# Fitting an antibody to an ABM domain

Let's begin with an aspartate on one helix of the target, where lysine, phenylalanine and tryptophan from our antibody's first light-chain loop gather. The target is an ABM domain-containing protein from Bacteroidales, and our binder is an Fv.

The target: MIVITRNMKVAKDFTNRVIEDLSHPSAVSKAEGFIRRDVLINRDAEDFDIIKMIIYWENKESLTKWHGSKEHQQGHIERHKQQKESGKEPINRKALNLTIEEYEVVYSLLAE

The starting antibody: VH: EVQLVQSGAEVKKPGESLKISCKGSGYTFAYFYIGWVRQMPGKGLEWMGLIFAYNSTTWYSPSFQGQVTISADKSITTAYLQWSSLKASDTAMYYCARLNVYLENNFDSWGQGTLVTVSS VL: DIVMTQTPLSSPVTLGQPASISCRSSQSLQLKFWLSLLSWLQQRPGQPPRLLIYEAANRASGVPDRFSGSGAGTDFTLKISRVEAEDVGVYYCMQTLIYPLTFGGGTKVEIK

Every structure and change in binding here is computed rather than measured. Numbering is sequential along each chain; residues marked heavy or light are the antibody's, and the others are the target's. We compare each mutant with the template, the best design so far.

## 1. Heavy 55, 59, 102 and light 33

Glutamine in place of heavy Asn55 and heavy Tyr102, glycine in place of heavy Trp59 and asparagine in place of light Phe33 are together predicted to weaken binding. No reliable pose emerges. The departing rings lie against Ile4 and Leu63, Lys70, and Val18 and Ile91, respectively, so lost packing is a plausible cause.

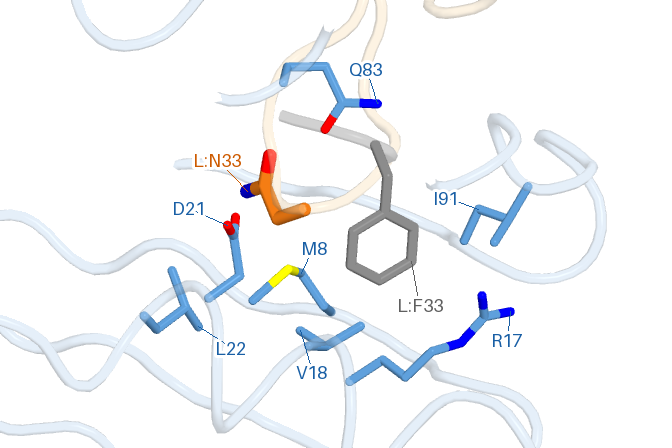
Asparagine (orange) in place of light Phe33 (gray), overlaid on the template's pose, with target Val18, Asp21 and Ile91 in blue. Only one of the repeated predictions is pictured each time, with dashes for its possible hydrogen bonds; the text goes by what most predictions agree on, which may be fewer bonds.

## 2. Light 32

With glycine in place of light Lys32, predicted affinity comes out behind the template's. The lysine rests on Asp21 and hydrogen-bonds to its backbone. Glycine has no side chain to do that, though the mutant's pose is uncertain.

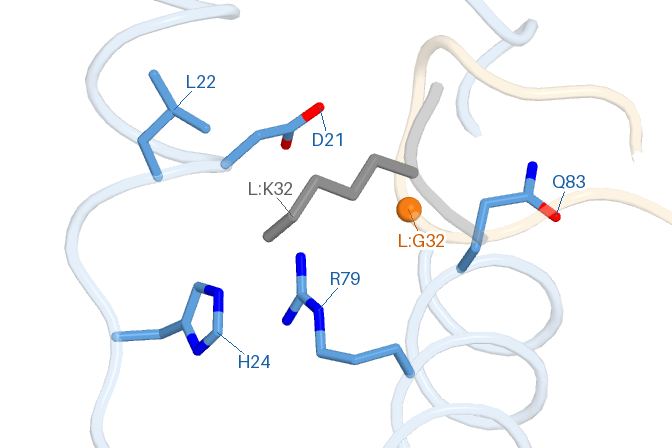
Glycine in place of light Lys32, with Asp21 and Arg79.

## 3. Light 32

Given arginine in place of light Lys32, modelled binding stays level. Arginine keeps the backbone bond and adds a salt bridge to Asp21, but its positive charge still sits near Arg79, perhaps offsetting the gain. We keep lysine.

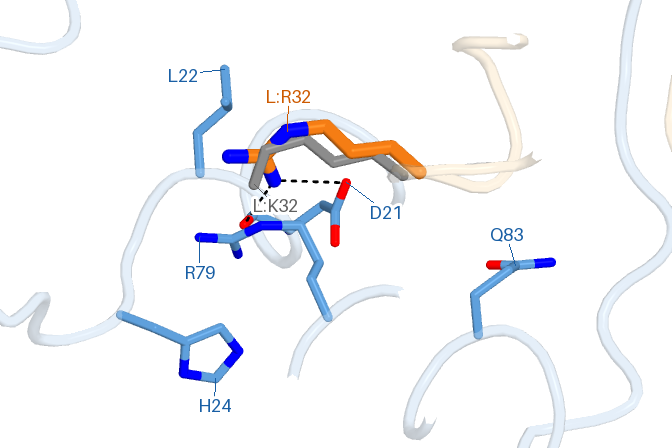
Arginine in place of light Lys32, with Asp21 and Arg79.

## 4. Light 33

In CDR-L1, isoleucine in place of light Phe33 is predicted to strengthen binding. Isoleucine still meets Arg17, Asp21 and Ile91 and pairs with Ile91's backbone, while giving up Val18, Gln83 and Lys88. Its compact shape may fit better, though the contacts don't show why. This becomes our template.

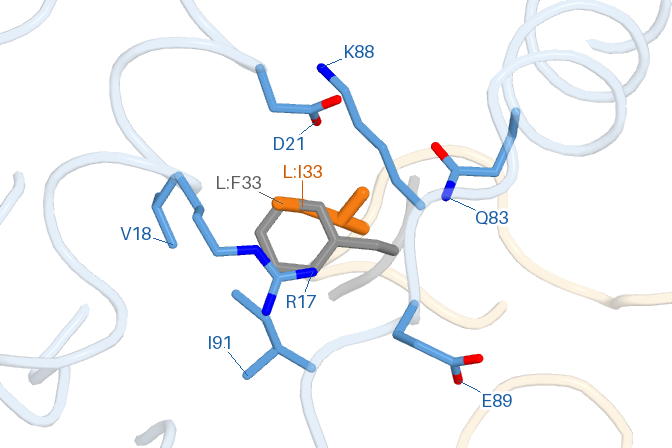
Isoleucine in place of light Phe33, with Arg17, Asp21 and Ile91.

## 5. Heavy 54 and light 31, 33, 57

With serine in place of heavy Tyr54 and light Ala57, and valine in place of light Leu31 and light Ile33, computed affinity falls behind. Heavy Ser54 gains a hydrogen bond to Glu61, but the valines lose Arg79 and Arg17, and light Ser57 only grazes Arg93. Light Trp34 also loses its bond to Asp21. We can't single out one mutation.

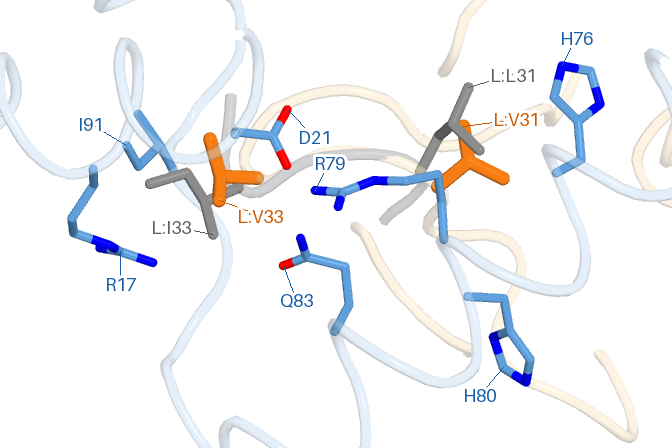
Valine in place of light Leu31 and light Ile33, with Asp21, His76 and Ile91.

## 6. Light 32

Given glycine in place of light Lys32 on the current template, predicted binding drops sharply. We have no dependable pose. Losing lysine's contact with Asp21, or loosening the loop, may outweigh any relief of repulsion from Arg79 in this setting.

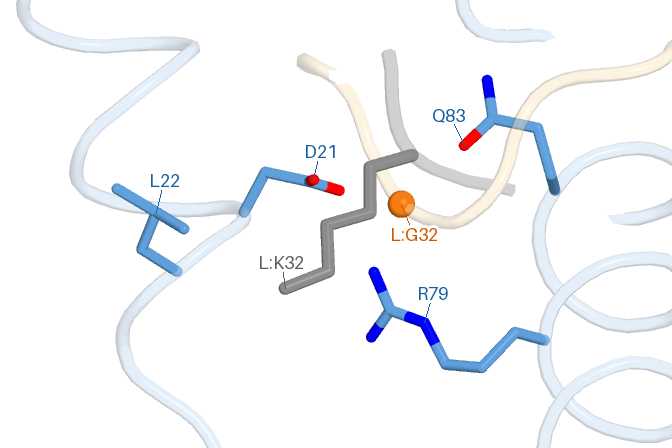
Glycine in place of light Lys32, overlaid on the template's pose, with Asp21 and Arg79.

## 7. Light 31

In CDR-L1, valine in place of light Leu31 is predicted to weaken binding greatly. Leucine lies against His76 and Arg79. The shorter valine may reach them poorly in this template, but the mutant can't be placed well enough to tell.

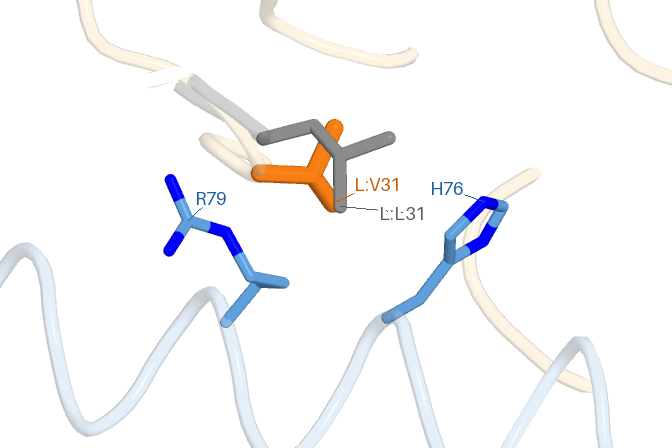
Valine in place of light Leu31, with His76 and Arg79.

## 8. Heavy 102

With isoleucine in place of heavy Tyr102, predicted affinity comes out ahead. This CDR-H3 residue still touches Ile4 and the target's Glu102, but loses Lys60, Leu63 and its hydrogen bond to that glutamate. The patch around Ile4 seems to prefer a smaller aliphatic side chain. We carry it forward.

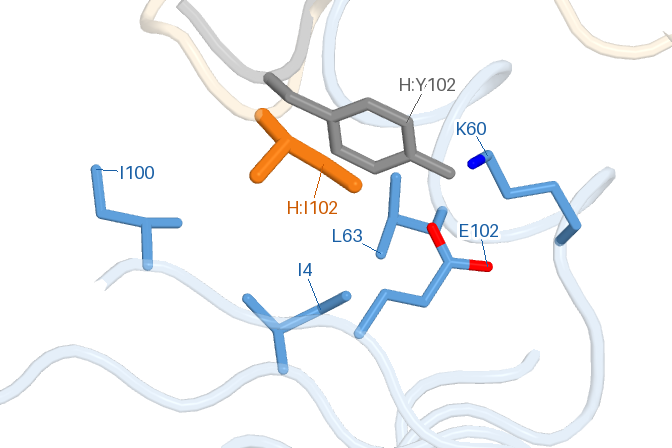
Isoleucine in place of heavy Tyr102, with target Ile4, Leu63 and Glu102.

## 9. Heavy 33, 101 and light 33, 37

Given histidine in place of heavy Tyr33, tyrosine in place of heavy Val101, leucine in place of light Ile33 and isoleucine in place of light Leu37, computed binding drops steeply. Both heavy positions sit on Thr64 in the template, and light Ile33 on Ile91. Both patches may be disturbed, but no trustworthy pose confirms it.

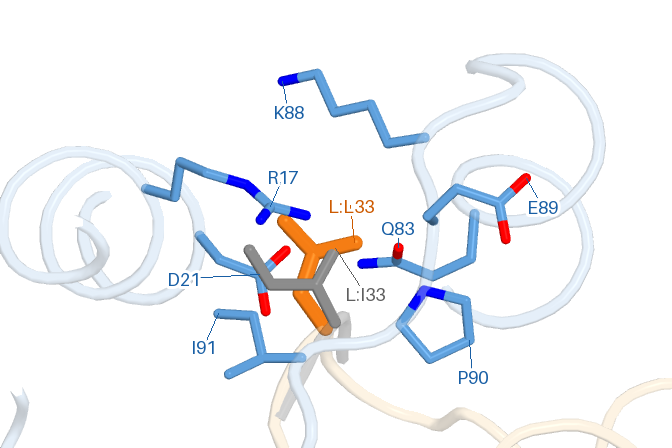
Leucine in place of light Ile33, with Arg17, Asp21 and Ile91.

## 10. Heavy 55 and light 32, 97

Aspartate in place of heavy Asn55, glycine in place of light Lys32 and tryptophan in place of light Leu97 are together predicted to strengthen binding. The broad tryptophan ring keeps His76 and His80 and adds Ile77. Glycine removes the charge near Arg79 and bonds through its backbone to Gln83, while aspartate merely brushes Lys65. Since glycine alone scores poorly, its company probably matters. All three enter the template.

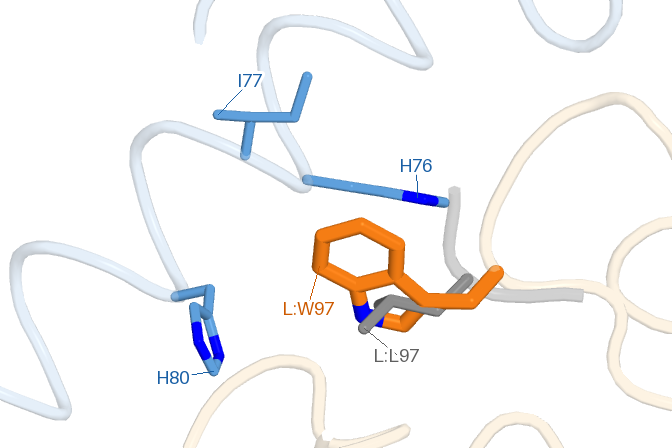
Tryptophan in place of light Leu97, with His76, Ile77 and His80.

## 11. Heavy 59 and light 97, 99

With glutamate in place of heavy Trp59, leucine in place of light Trp97 and proline in place of light Tyr99, predicted affinity trails far behind. The pose is unresolved, but we have removed rings from Lys70, Ile77 and Gln73, and the heavy tryptophan's bond to Gly68's backbone. Those losses probably add up.

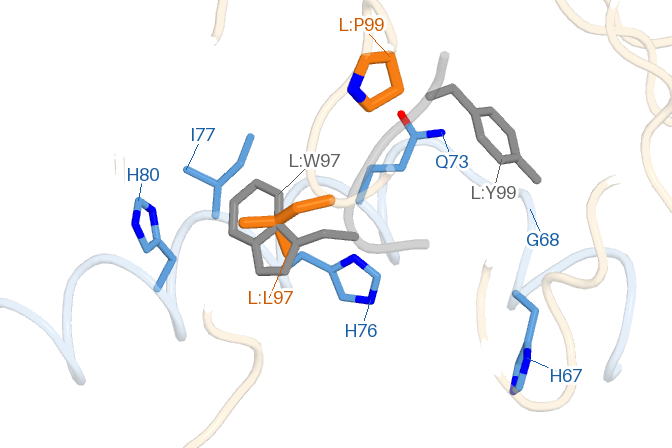
Leucine in place of light Trp97 and proline in place of light Tyr99, with Gln73, His76 and Ile77.

## 12. Light 33, 36, 54

Given aspartate in place of light Ile33, threonine in place of light Ser36 and lysine in place of light Tyr54, modelled binding plunges. The pose shifts, and light Asp33 leaves the Ile91 patch, perhaps repelled by Asp21. Lysine loses the tyrosine's contact with Ile100, while threonine, like serine, only skims Arg93.

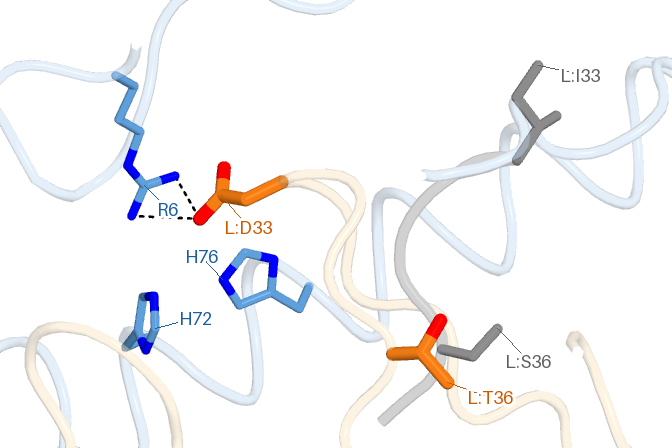
Aspartate in place of light Ile33 and threonine in place of light Ser36, the template overlaid on the new pose, with Arg6 and His76.

## 13. Heavy 33 and light 31, 32, 33

Tryptophan in place of heavy Tyr33, isoleucine in place of light Leu31, arginine in place of light Gly32 and valine in place of light Ile33 are predicted to weaken binding severely. Arginine forms a salt bridge with Asp21 but approaches the like charges of Arg37 and Arg79. Light Ile31 loses Arg79, and light Val33 loses Arg17 and Lys88. The bridge apparently can't compensate.

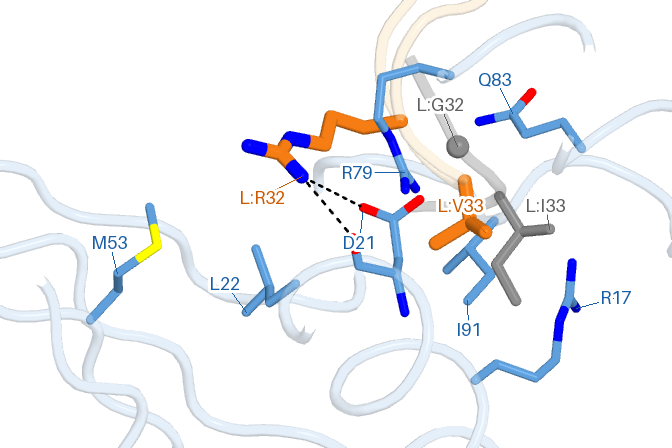
Arginine in place of light Gly32 and valine in place of light Ile33, with Asp21, Arg79 and Ile91.

## 14. Light 58

With methionine in place of light Asn58, computed affinity comes out behind. Asparagine rests on the target's Leu98, whereas methionine leaves it and hardly reaches Arg93. Heavy Ile102 also loses Leu63 and Ile100. A greasier side chain, it seems, needn't pack better.

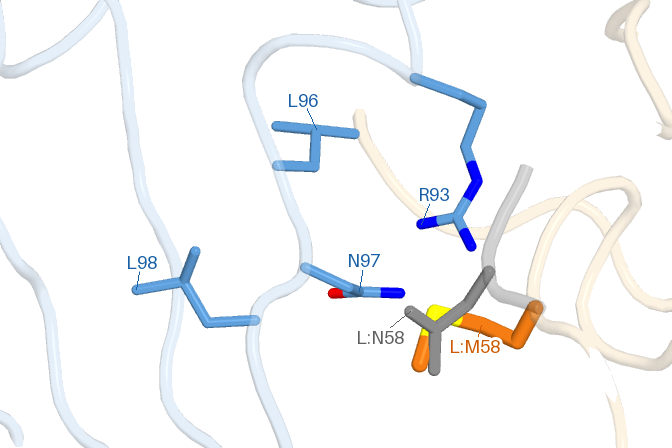
Methionine in place of light Asn58, with target Arg93 and Leu98.

## 15. Heavy 52, 54 and light 35

Given leucine in place of heavy Phe52, and serine in place of heavy Tyr54 and light Leu35, predicted binding drops. The rings' packing against Glu61 gives way to a hydrogen bond from heavy Ser54, possibly a poor trade. Light 35 stays peripheral, but neighbouring light Trp34 loses Val18.

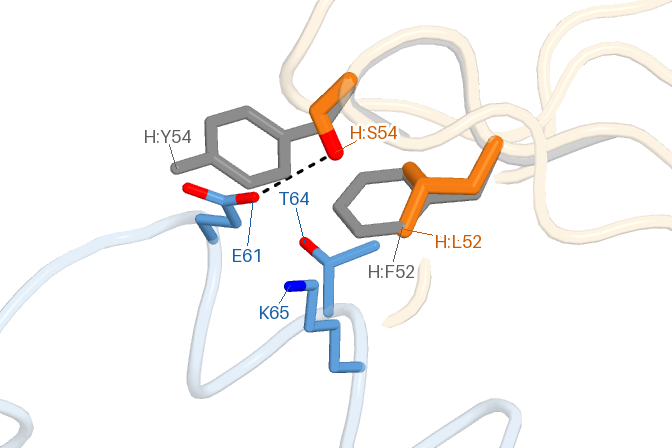
Leucine in place of heavy Phe52 and serine in place of heavy Tyr54, with Glu61, Thr64 and Lys65.

## 16. Heavy 102, 105 and light 31, 54

Valine in place of heavy Ile102 and light Leu31, serine in place of heavy Asn105 and phenylalanine in place of light Tyr54 are predicted to strengthen binding. Heavy Val102 keeps only Ile4, light Val31 holds both His76 and Arg79, and light Phe54 stays on Ile100. Serine loses the bond to His67's backbone. These contacts don't explain the gain, but all four mutations carry forward.

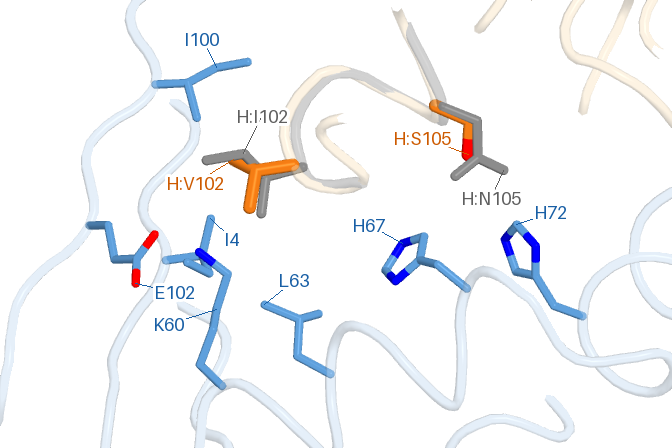
Valine in place of heavy Ile102 and serine in place of heavy Asn105, with Ile4 and His67.

## 17. Heavy 33 and light 33, 96, 99

With histidine in place of heavy Tyr33, glutamine in place of light Ile33 and light Tyr99, and glutamate in place of light Thr96, predicted affinity lands far behind. No convincing pose appears. The template's light Ile33 nestles between Arg17, Asp21 and the loop from Lys88 to Ile91, where a polar side chain may fit poorly, though the other mutations could contribute.

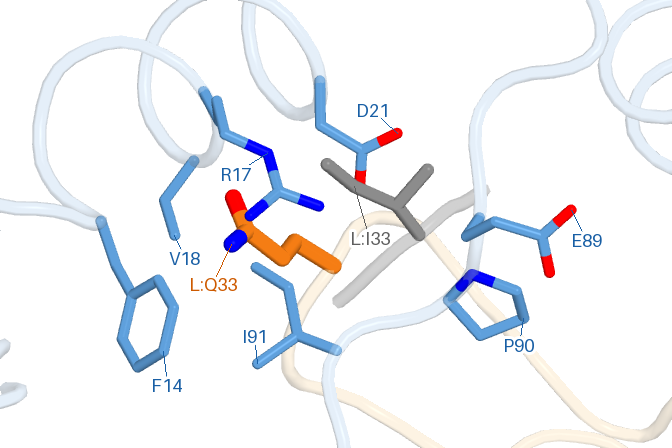
Glutamine in place of light Ile33, overlaid on the template's pose, with Arg17, Asp21 and Ile91.

## What this target wants

Our best design is mutant 16, predicted to bind far better than the start, with a confidently modelled interface. It carries heavy Asp55, Val102 and Ser105, and light Val31, Gly32, Ile33, Phe54 and Trp97.

Its sequence: VH: EVQLVQSGAEVKKPGESLKISCKGSGYTFAYFYIGWVRQMPGKGLEWMGLIFAYDSTTWYSPSFQGQVTISADKSITTAYLQWSSLKASDTAMYYCARLNVVLESNFDSWGQGTLVTVSS VL: DIVMTQTPLSSPVTLGQPASISCRSSQSLQVGIWLSLLSWLQQRPGQPPRLLIFEAANRASGVPDRFSGSGAGTDFTLKISRVEAEDVGVYYCMQTWIYPLTFGGGTKVEIK

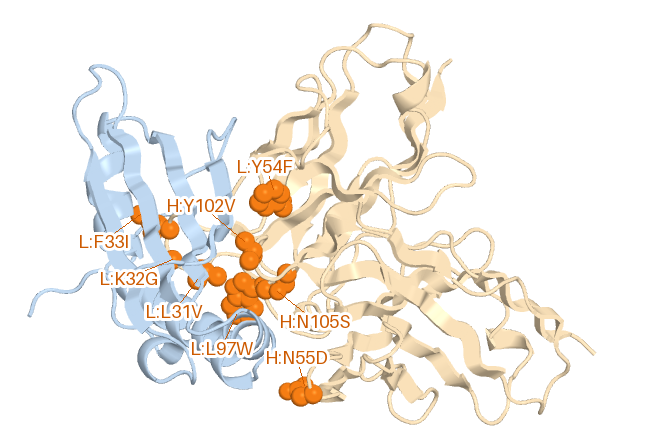
The final complex, with the target pale blue, the antibody pale orange and side chains that differ from the start as orange spheres.

Most clearly, the predictions favor isoleucine at light 33, between Asp21 and Ile91, and a small branched hydrophobe at heavy 102, against Ile4. Combined mutations also suggest keeping aromatics along the stretch from Glu61 to His80: heavy Tyr33, Phe52, Tyr54 and Trp59, and light Trp97 and Tyr99. Light Trp34 against Met8 and Val18, and the salt bridges from heavy Glu104 and light Glu55 to Arg6, appear to support the interface too, though we never vary them.

The predictions argue against methionine at light 58 and, less directly, polar residues at light 33 or trading ring packing for a hydrogen bond. Light Val31 and Gly32 depend on context: each lowers predicted binding alone, and each is favored only in particular company.